# Tuning an antibody Fv against the NimR helix-turn-helix domain

The binder covers a mostly helical surface and its adjoining loops, where methionine and phenylalanine side chains lie among lysines and glutamates. This surface belongs to the AraC/XylS-type helix-turn-helix domain of NimR, an Escherichia coli transcriptional regulator.

Target sequence: PKIRTMVEMMAKGPVEWGALGQWAGFFAMSERNLARLIVKETGLSFRQWRQQLQLIMALQGLVKGDTVQKVAHTLGYDSTTAFITMFKKGLGQTPGRYIAR

Starting Fv: VH: DVQLQESGPSLVKPSQTLSLTCSVTGDSDTDDGWSWIRKFPGNRLEYMGYVHDDGSARYNPSLKSRISITRDTSKNQYYLDLNSVTTEDTATYYCANGNGDYWGQGTLVTVSA VL: DIVLTQSPATLSVTPGNSVSLSCRASQSISLGLHWYQQKSHESPRLLIKYADILQSGIPSRFRGRGRGTRFRLSINSVETEDFGMYFCQQVFNNSHTFGGGTKLEIK

Computed backbone of the complex, before any changes:
């Protein structure tokens, strides 16, 4: 339920919170307890889980035809360059090369 | 389900410390903080702060110099101490869980000489 | 600090009609807004968490929406048990500020 709520709120972008502490305060939980819940339910740290979710949402946006710039903005990246770097690190290709097929 | 009950004095003199207890039954053992909220005459609500199950607390900055919220895990009780009260602290005091799902019935505290 | 401004202060309505209550934040609080109802001589009752998540046991005629600085609570076809005070609360920062409330009363 809290993980689902986080996904729903992040999908409504742009993402205005990124730190575990802000989410913990949002749910009236300690950071330690929220971190444990995320690992228990996903097997990933908060940072790893958030990055994988961002990659999935980026792929969904690109497949729908959204521009790389729009996708970066929706995911809360200050610059398209920062988004491209994250995407290439996670998937081995730039977003532009991915959508060119 | 969780049930909460406030207890403490109904009358406190100015400059004293207001001390209230919240007793919790039917405990939820997941992730909630326990908070104190007050309602002033005129229907204005003020969030005072909360304490986590690990003992750490967060306070409304407007009260930070005067407030302490603590927990006794052996008694399943939570406490509010508000120092140096004035008549402006007259209010109905509520305890609640951190997410606001469960509230006590409230206790009126009057600060008067 | 973050100020929540609720309007109108009082709203008179005939049962059966629909209403919309406003809560504006002085700065963005993203989706961090809760709505409460408080009837005379009762404790507050949580209606909506995180702008639009209806709580268990709350009738579906209640709906929240909003993001950032502008939020609304809608009540479709107001019933007599709906009269009372409505408060918004931000949970974005540690002050967890409440708005000043809107009184919903019978016209």
């Amino acid at each position: 339920p809290k993980i689902r709520t986080m996904v729903e709120m992040m999908a409504k972008g742009p993402v205005e919170w990124g730190a575990l502490g802000q989410w913990a305060g949002f749910f009236a939980m300690s950071e330690r307890n929220l971190a444990r819940l995320i690992v228990k339910e996903t097997g990933l740290s908060f940072r790893q889980w958030r990055q994988q979710l961002q990659l999935i949402m980026a792929l969904q946006g690109l497949v729908k035809g959204d521009t790389v710039q729009k996708v970066a903005h929706t995911l809360g990246y200050d610059s398209t360059t920062a988004f491209i770097t994250m995407f290439k690190k996670g998937l081995g290709q730039t977003p532009g090369r991915y959508i060119a097929r | 389900d969780v049930q909460l009950q406030e207890s403490g004095p109904s009358l406190v003199k100015p400059s004293q410390t207001l001390s209230l207890t919240c007793s919790v039954t039917g405990d939820s053992d997941t992730d909630d903080g326990w908070s104190w909220i007050r309602k002033f005459p005129g229907n204005r609500l003020e969030y005072m702060g909360y304490v986590h199950d690990d003992g750490s607390a967060r306070y409304n900055p407007s009260l930070k110099s005067r407030i302490s919220i603590t927990r006794d895990t052996s008694k399943n009780q939570y406490y509010l101490d508000l120092n140096s009260v004035t008549t402006e602290d007259t209010a109905t005091y509520y305890c609640a869980n951190g997410n606001g799902d469960y509230w006590g019935q409230g206790t009126l505290v009057t600060v008067s000489a | 600090d973050i100020v929540l401004t609720q309007s109108p202060a009082t709203l008179s309505v005939t049962p059966g009609n629909s209403v919309s209550l406003s809560c504006r934040a002085s700065q963005s609080i993203s989706l961090g807004l809760h709505w409460y109802q408080q009837k005379s001589h009762e404790s507050p009752r949580l209606l909506i968490k995180y702008a639009d998540i209806l709580q268990s046991g709350i009738p579906s005629r209640f709906r929240g929406r909003g993001r950032g600085t502008r939020f609304r609570l809608s009540i479709n076809s107001v019933e007599t048990e709906d009269f009372g005070m409505y408060f918004c609360q931000q949970v974005f920062n540690n002050s967890h500020t409440f708005g000043g409330g809107t009184k919903l009363e019978i016209k």

Every structure and binding effect here is a computational prediction, not a measurement. Binder residues are marked HC (heavy chain) or LC (light chain), and all others belong to NimR. Numbering is sequential along each chain. Each design is compared with the incumbent, the best design so far.

## 1. LC L31P

There is reason to expect that LC L31P makes binding weaker. This CDR-L1 leucine rests against NimR Met9 and Lys12, whereas the proline version has no reliable placement. Proline offers less reach and restricts the backbone, and either could explain the loss.

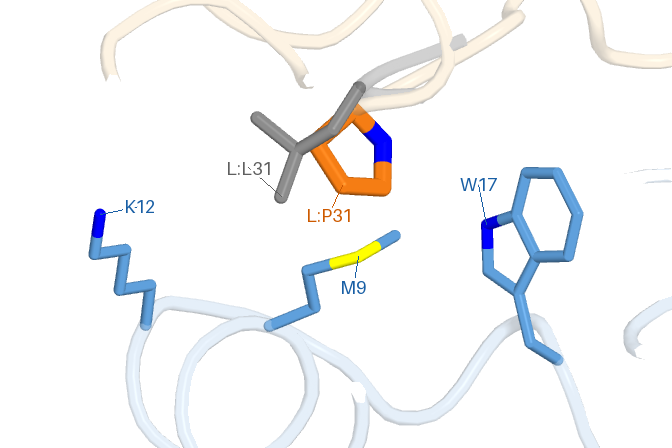
LC L31P near NimR Met9, Lys12 and Trp17, with the old side chain gray, the new one orange and target residues blue. These views use one predicted model apiece and draw its polar contacts as dashes; the text goes by what most predictions agree on, which may be fewer bonds.

## 2. LC S30P

If LC S30P is made, predicted binding is poorer. The serine lies against NimR Trp17, and with proline the binding geometry becomes uncertain. Losses at adjacent positions suggest that this stretch of CDR-L1 accommodates proline badly.

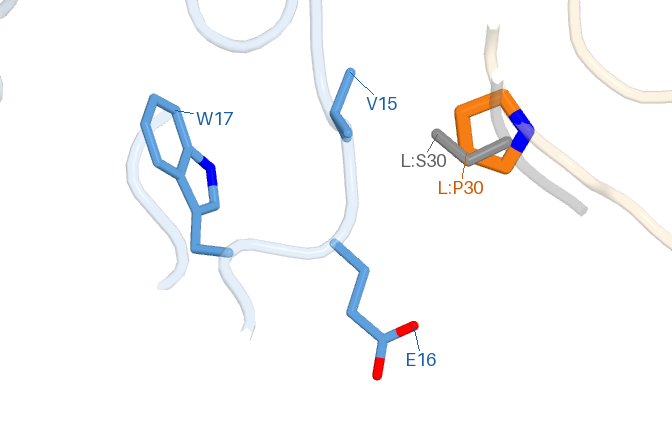
LC S30P beside NimR Val15, Glu16 and Trp17.

## 3. LC I53M

Against the incumbent, LC I53M is predicted to give a better binder. The CDR-L2 isoleucine only grazes NimR Thr5, while methionine settles against Thr5 and Glu8, probably because its longer, unbranched chain reaches further along the helix.

Nearby, LC Leu31 gains contact with Glu16, and framework residue LC Arg67 trades a hydrogen bond to the Pro14 backbone for a salt bridge with Glu16. Packing is lost between LC Ser30 and Trp17, and between LC Val91 and Phe26. This design becomes the incumbent.

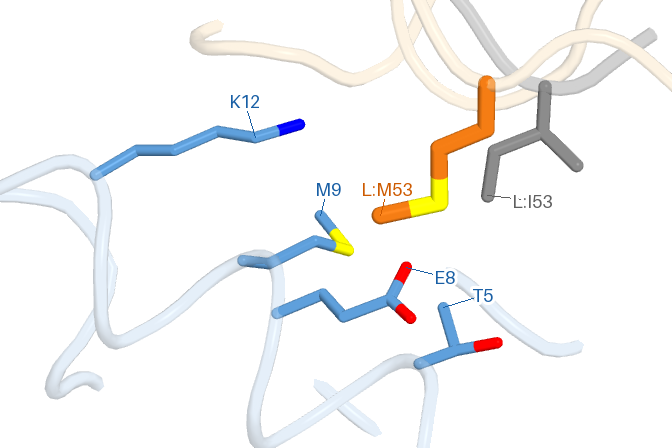
LC I53M with NimR Thr5, Glu8, Met9 and Lys12.

## 4. HC D32L, HC D54Y, LC L31M and LC F92M

The computed outcome for these substitutions is a large loss. In the incumbent, HC Asp32 meets NimR Met29 and HC Asp54 brushes Ser30. LC Leu31 covers Met9, Lys12 and Glu16, while LC Phe92 lies on Gln22 and Phe26. The new design cannot be placed with confidence, and no single substitution can be blamed.

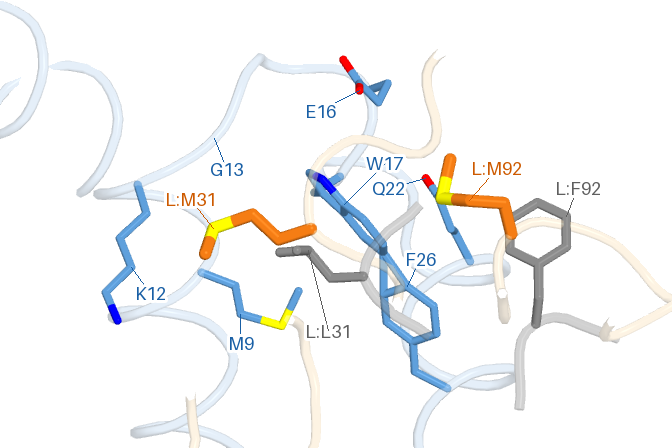
LC L31M and LC F92M near NimR Met9, Lys12, Glu16, Gln22 and Phe26.

## 5. HC G33D and LC L31E

Expect HC G33D with LC L31E to make binding much weaker. HC Gly33 sits close to NimR Ala28, where a side chain may not fit. Glutamate at LC 31 might pair with Lys12, but it also brings charge toward nonpolar Met9 and acidic Glu16. With no dependable model of the complex, both explanations remain inferences.

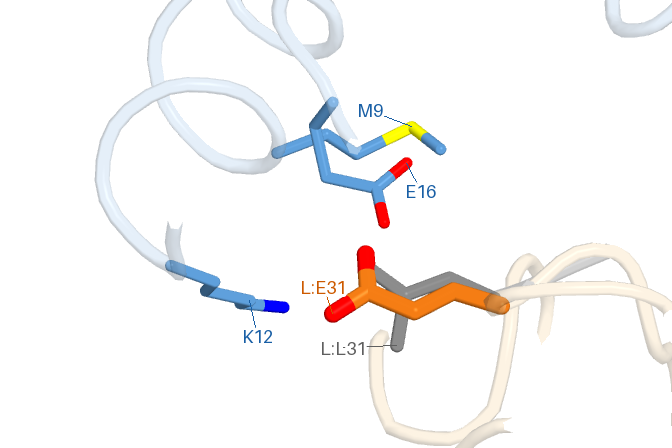
LC L31E, laid onto the earlier design's pose, with NimR Met9, Lys12 and Glu16.

## 6. HC G33T, HC H52R, LC Y50F and LC F92I

If these substitutions are made, binding is expected to be far poorer. LC Tyr50 nestles among NimR Thr5, Met9, Phe26 and Phe27 and hydrogen-bonds to the Phe26 backbone. Phenylalanine keeps the ring but lacks the hydroxyl for that bond. The other changes alter HC Gly33 near Ala28, HC His52 on Met29 and Ser30, and LC Phe92 on Gln22 and Phe26. No convincing pose emerges, and the effects cannot be separated.

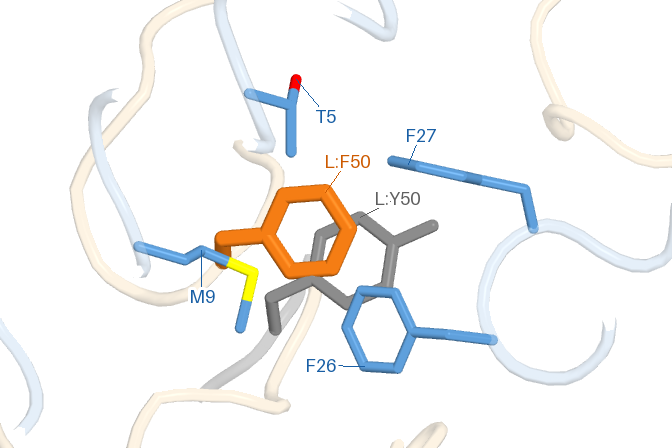
LC Y50F among NimR Thr5, Met9, Phe26 and Phe27.

## 7. HC G98E, LC S30H, LC Y50H and LC F92L

Against the incumbent, this set is predicted to leave a much poorer binder. It replaces LC Ser30, now hydrogen-bonded to NimR Glu16, and adds charge at HC Gly98, which skims Ala28. It also shrinks LC Tyr50 and LC Phe92 around Phe26. Lost aromatic packing is one plausible cause, but the modelled complex is too uncertain to confirm it.

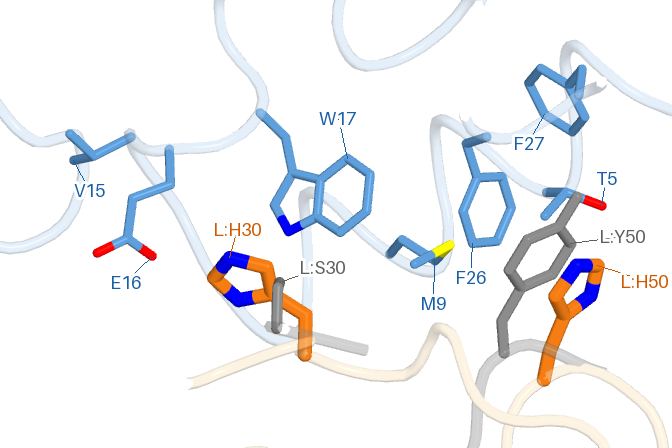
LC Y50H and LC S30H near NimR Thr5, Met9, Glu16, Trp17, Phe26 and Phe27.

## 8. HC D32E and HC G98Y

The predicted outcome for HC D32E with HC G98Y is a heavy loss. The original aspartate contacts NimR Met29, and the glycine lies at the edge of Ala28. Both replacements are larger and may crowd this target loop, although there is no trustworthy pose to check.

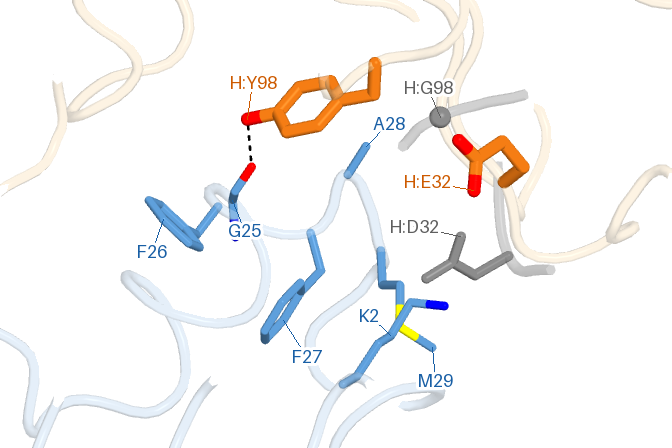
HC G98Y and HC D32E near NimR Lys2, Phe27, Ala28 and Met29.

## 9. LC F92Y

There is reason to expect that LC F92Y makes binding neither stronger nor weaker. This CDR-L3 tyrosine preserves the packing on NimR Gln22 and Phe26, and its backbone hydrogen-bonds to Gln22. HC His52 also gains packing on Ala28 and a hydrogen bond to its backbone. The extra contacts bring no clear benefit, so the incumbent stays.

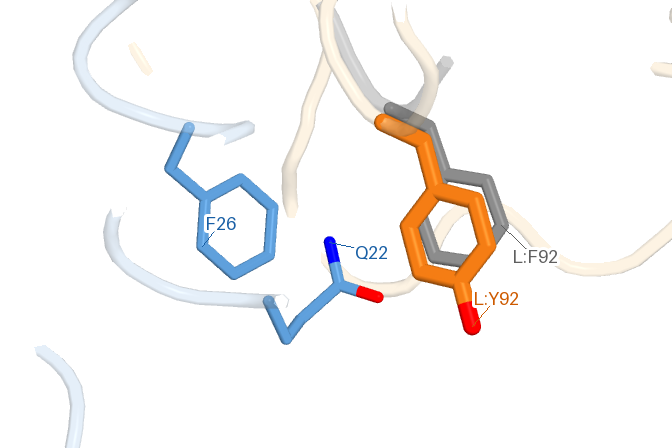
LC F92Y beside NimR Gln22 and Phe26.

## 10. LC N94F

If LC N94F is made, predicted binding is comparable. Neither side chain makes lasting contact with NimR from this CDR-L3 position, which probably explains the indifference. The incumbent is unchanged.

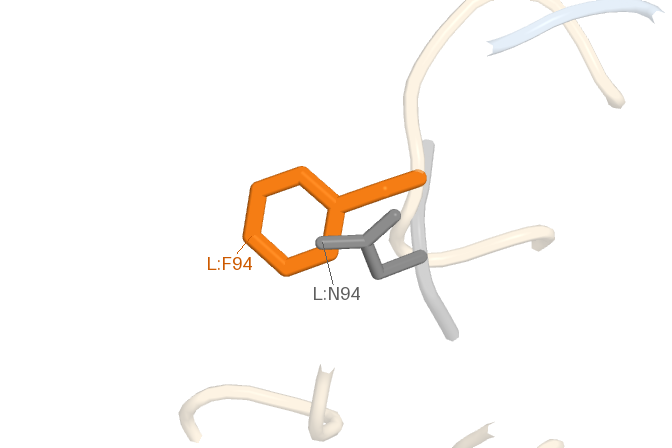
LC N94F, with no target residue close enough to be drawn.

## 11. LC L31S and LC M53N

Against the incumbent, LC L31S with LC M53N is predicted to give a far poorer binder. Short polar side chains replace the leucine on NimR Met9, Lys12 and Glu16 and the methionine on Thr5 and Glu8, and the Fv no longer docks convincingly. Despite its charges, this patch seems to favor nonpolar partners, which can lie along the hydrocarbon portions of lysine and glutamate.

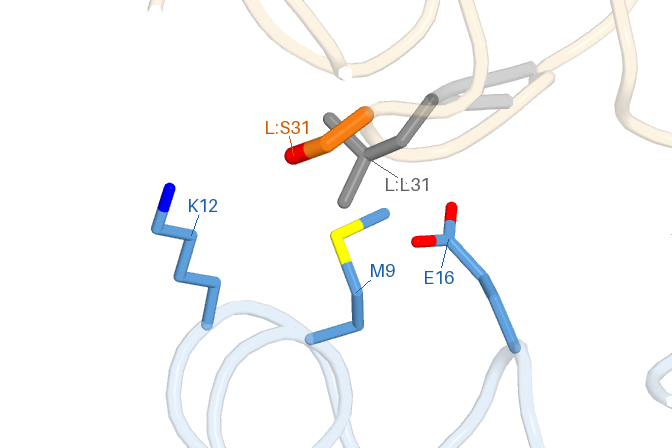
LC L31S with NimR Met9, Lys12 and Glu16.

## 12. LC N94F and LC H96R

The computed outcome for LC N94F with LC H96R is a gain. LC His96 hardly reaches NimR Gly25 and Ala28, whereas the longer arginine donates a hydrogen bond to the Gly25 backbone. HC Asp31 also gains packing on Met29, and HC Gly33 forms a backbone-to-backbone hydrogen bond with Ala28.

LC Phe94 still has no persistent contact and is neutral alone, so arginine is the likelier cause. Both substitutions are carried forward.

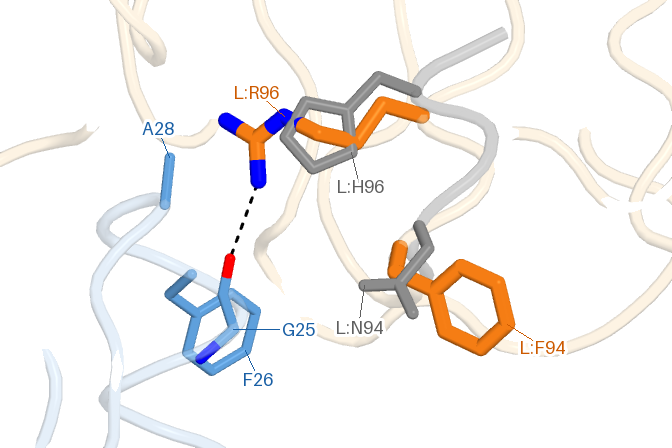
LC H96R and LC N94F with NimR Gly25, Phe26 and Ala28.

## 13. LC L31I

Expect LC L31I to make binding weaker. Isoleucine keeps the contacts with NimR Met9 and Glu16 but loses Lys12. Since it matches leucine in size and branches closer to the backbone, shape appears to matter here as well as hydrophobicity. Leucine stays.

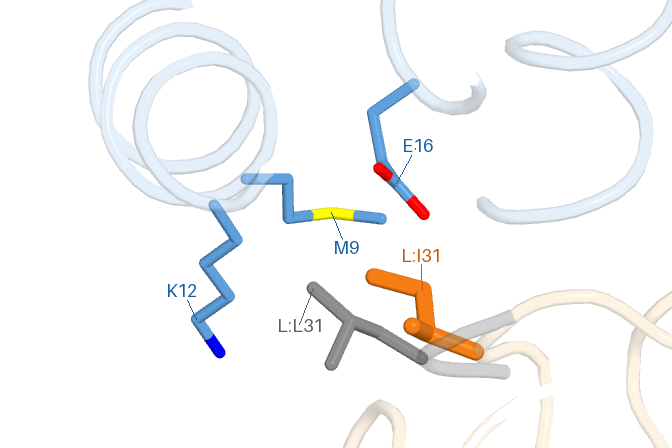
LC L31I beside NimR Met9, Lys12 and Glu16.

## 14. LC F92Y

If LC F92Y is made in the current incumbent, binding is expected to be comparable. Both residues lie against NimR Gln22 and Phe26 and bond to Gln22 through their backbone. The hydroxyl apparently adds little, and the incumbent stands.

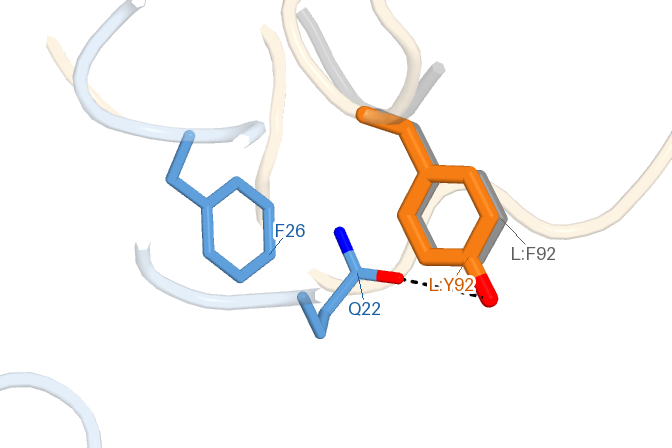
LC F92Y with NimR Gln22 and Phe26.

## 15. HC D32N, HC H52L, HC N99E and LC F92Y

Against the incumbent, this combination is predicted to give a better binder. In CDR-H3, HC Glu99 stays against NimR Phe27 but exchanges asparagine's hydrogen bond to that backbone for a salt bridge with Lys2. In CDR-H2, HC Leu52 covers Ala28 and Met29, giving up histidine's packing and hydrogen bond at Ser30. HC Asn32 only brushes Ala28, Met29 and Asn33, where aspartate rests on Ala28. LC Tyr92 keeps the existing contacts.

Because LC F92Y is neutral alone, the gain probably comes from the heavy chain. The charge pairing and the nonpolar fit are both plausible contributors, but neither is isolated. All four substitutions are kept.

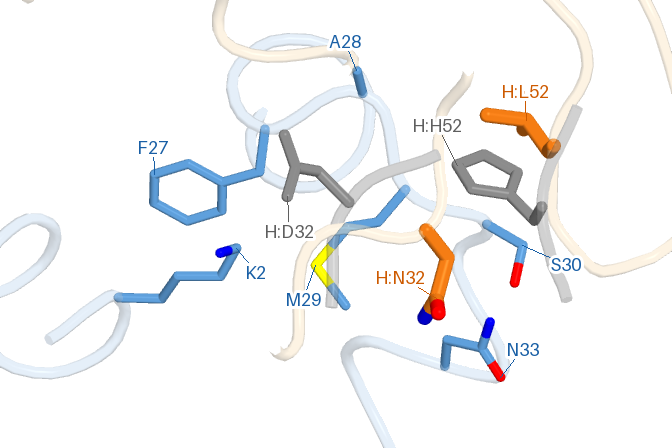
HC H52L and HC D32N near NimR Ala28, Met29, Ser30 and Asn33.

## The resulting Fv

Design 15 is the best overall, carrying HC D32N, H52L and N99E with LC I53M, F92Y, N94F and H96R. It is predicted to bind far better than the starting Fv, with moderate confidence in the modelled interface.

Final sequence: VH: DVQLQESGPSLVKPSQTLSLTCSVTGDSDTDNGWSWIRKFPGNRLEYMGYVLDDGSARYNPSLKSRISITRDTSKNQYYLDLNSVTTEDTATYYCANGEGDYWGQGTLVTVSA VL: DIVLTQSPATLSVTPGNSVSLSCRASQSISLGLHWYQQKSHESPRLLIKYADMLQSGIPSRFRGRGRGTRFRLSINSVETEDFGMYFCQQVYNFSRTFGGGTKLEIK

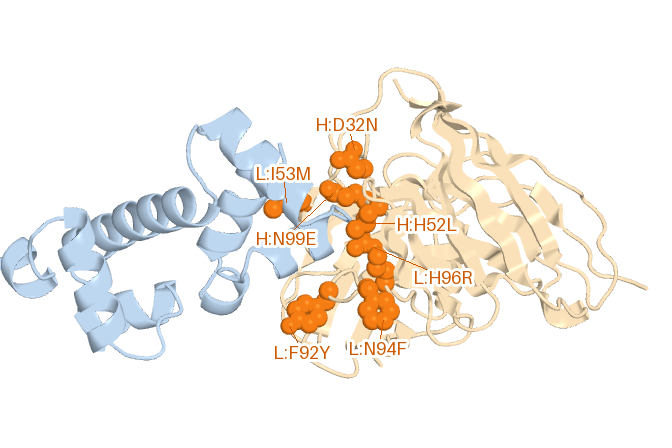
The whole final complex, with NimR pale blue, the Fv pale orange and side chains that differ from the start as orange spheres.

## What NimR wants from a binder

On the helical face, the predictions favor well-shaped nonpolar side chains: LC Leu31 over Met9, Lys12 and Glu16, and LC Met53 on Thr5 and Glu8. Around Phe26, they support keeping LC Tyr50 and either phenylalanine or tyrosine at LC 92. Charged target residues find polar partners, with LC Asp52 at Lys12, LC Ser30 and LC Arg67 at Glu16, and HC Thr30 and HC Glu99 at Lys2.

From Gly25 to Met29, the favored arrangement uses LC Arg96 and HC Gly33 to bond with the target backbone, and HC Leu52 to cover Ala28 and Met29.

The predictions argue directly against proline at LC 30 or 31 and isoleucine at LC 31. More tentatively, since these changes appear only in combinations, they disfavor polar replacements at LC 31 and 53, smaller side chains at LC 50 and 92, and added bulk at HC Gly33 or HC Gly98.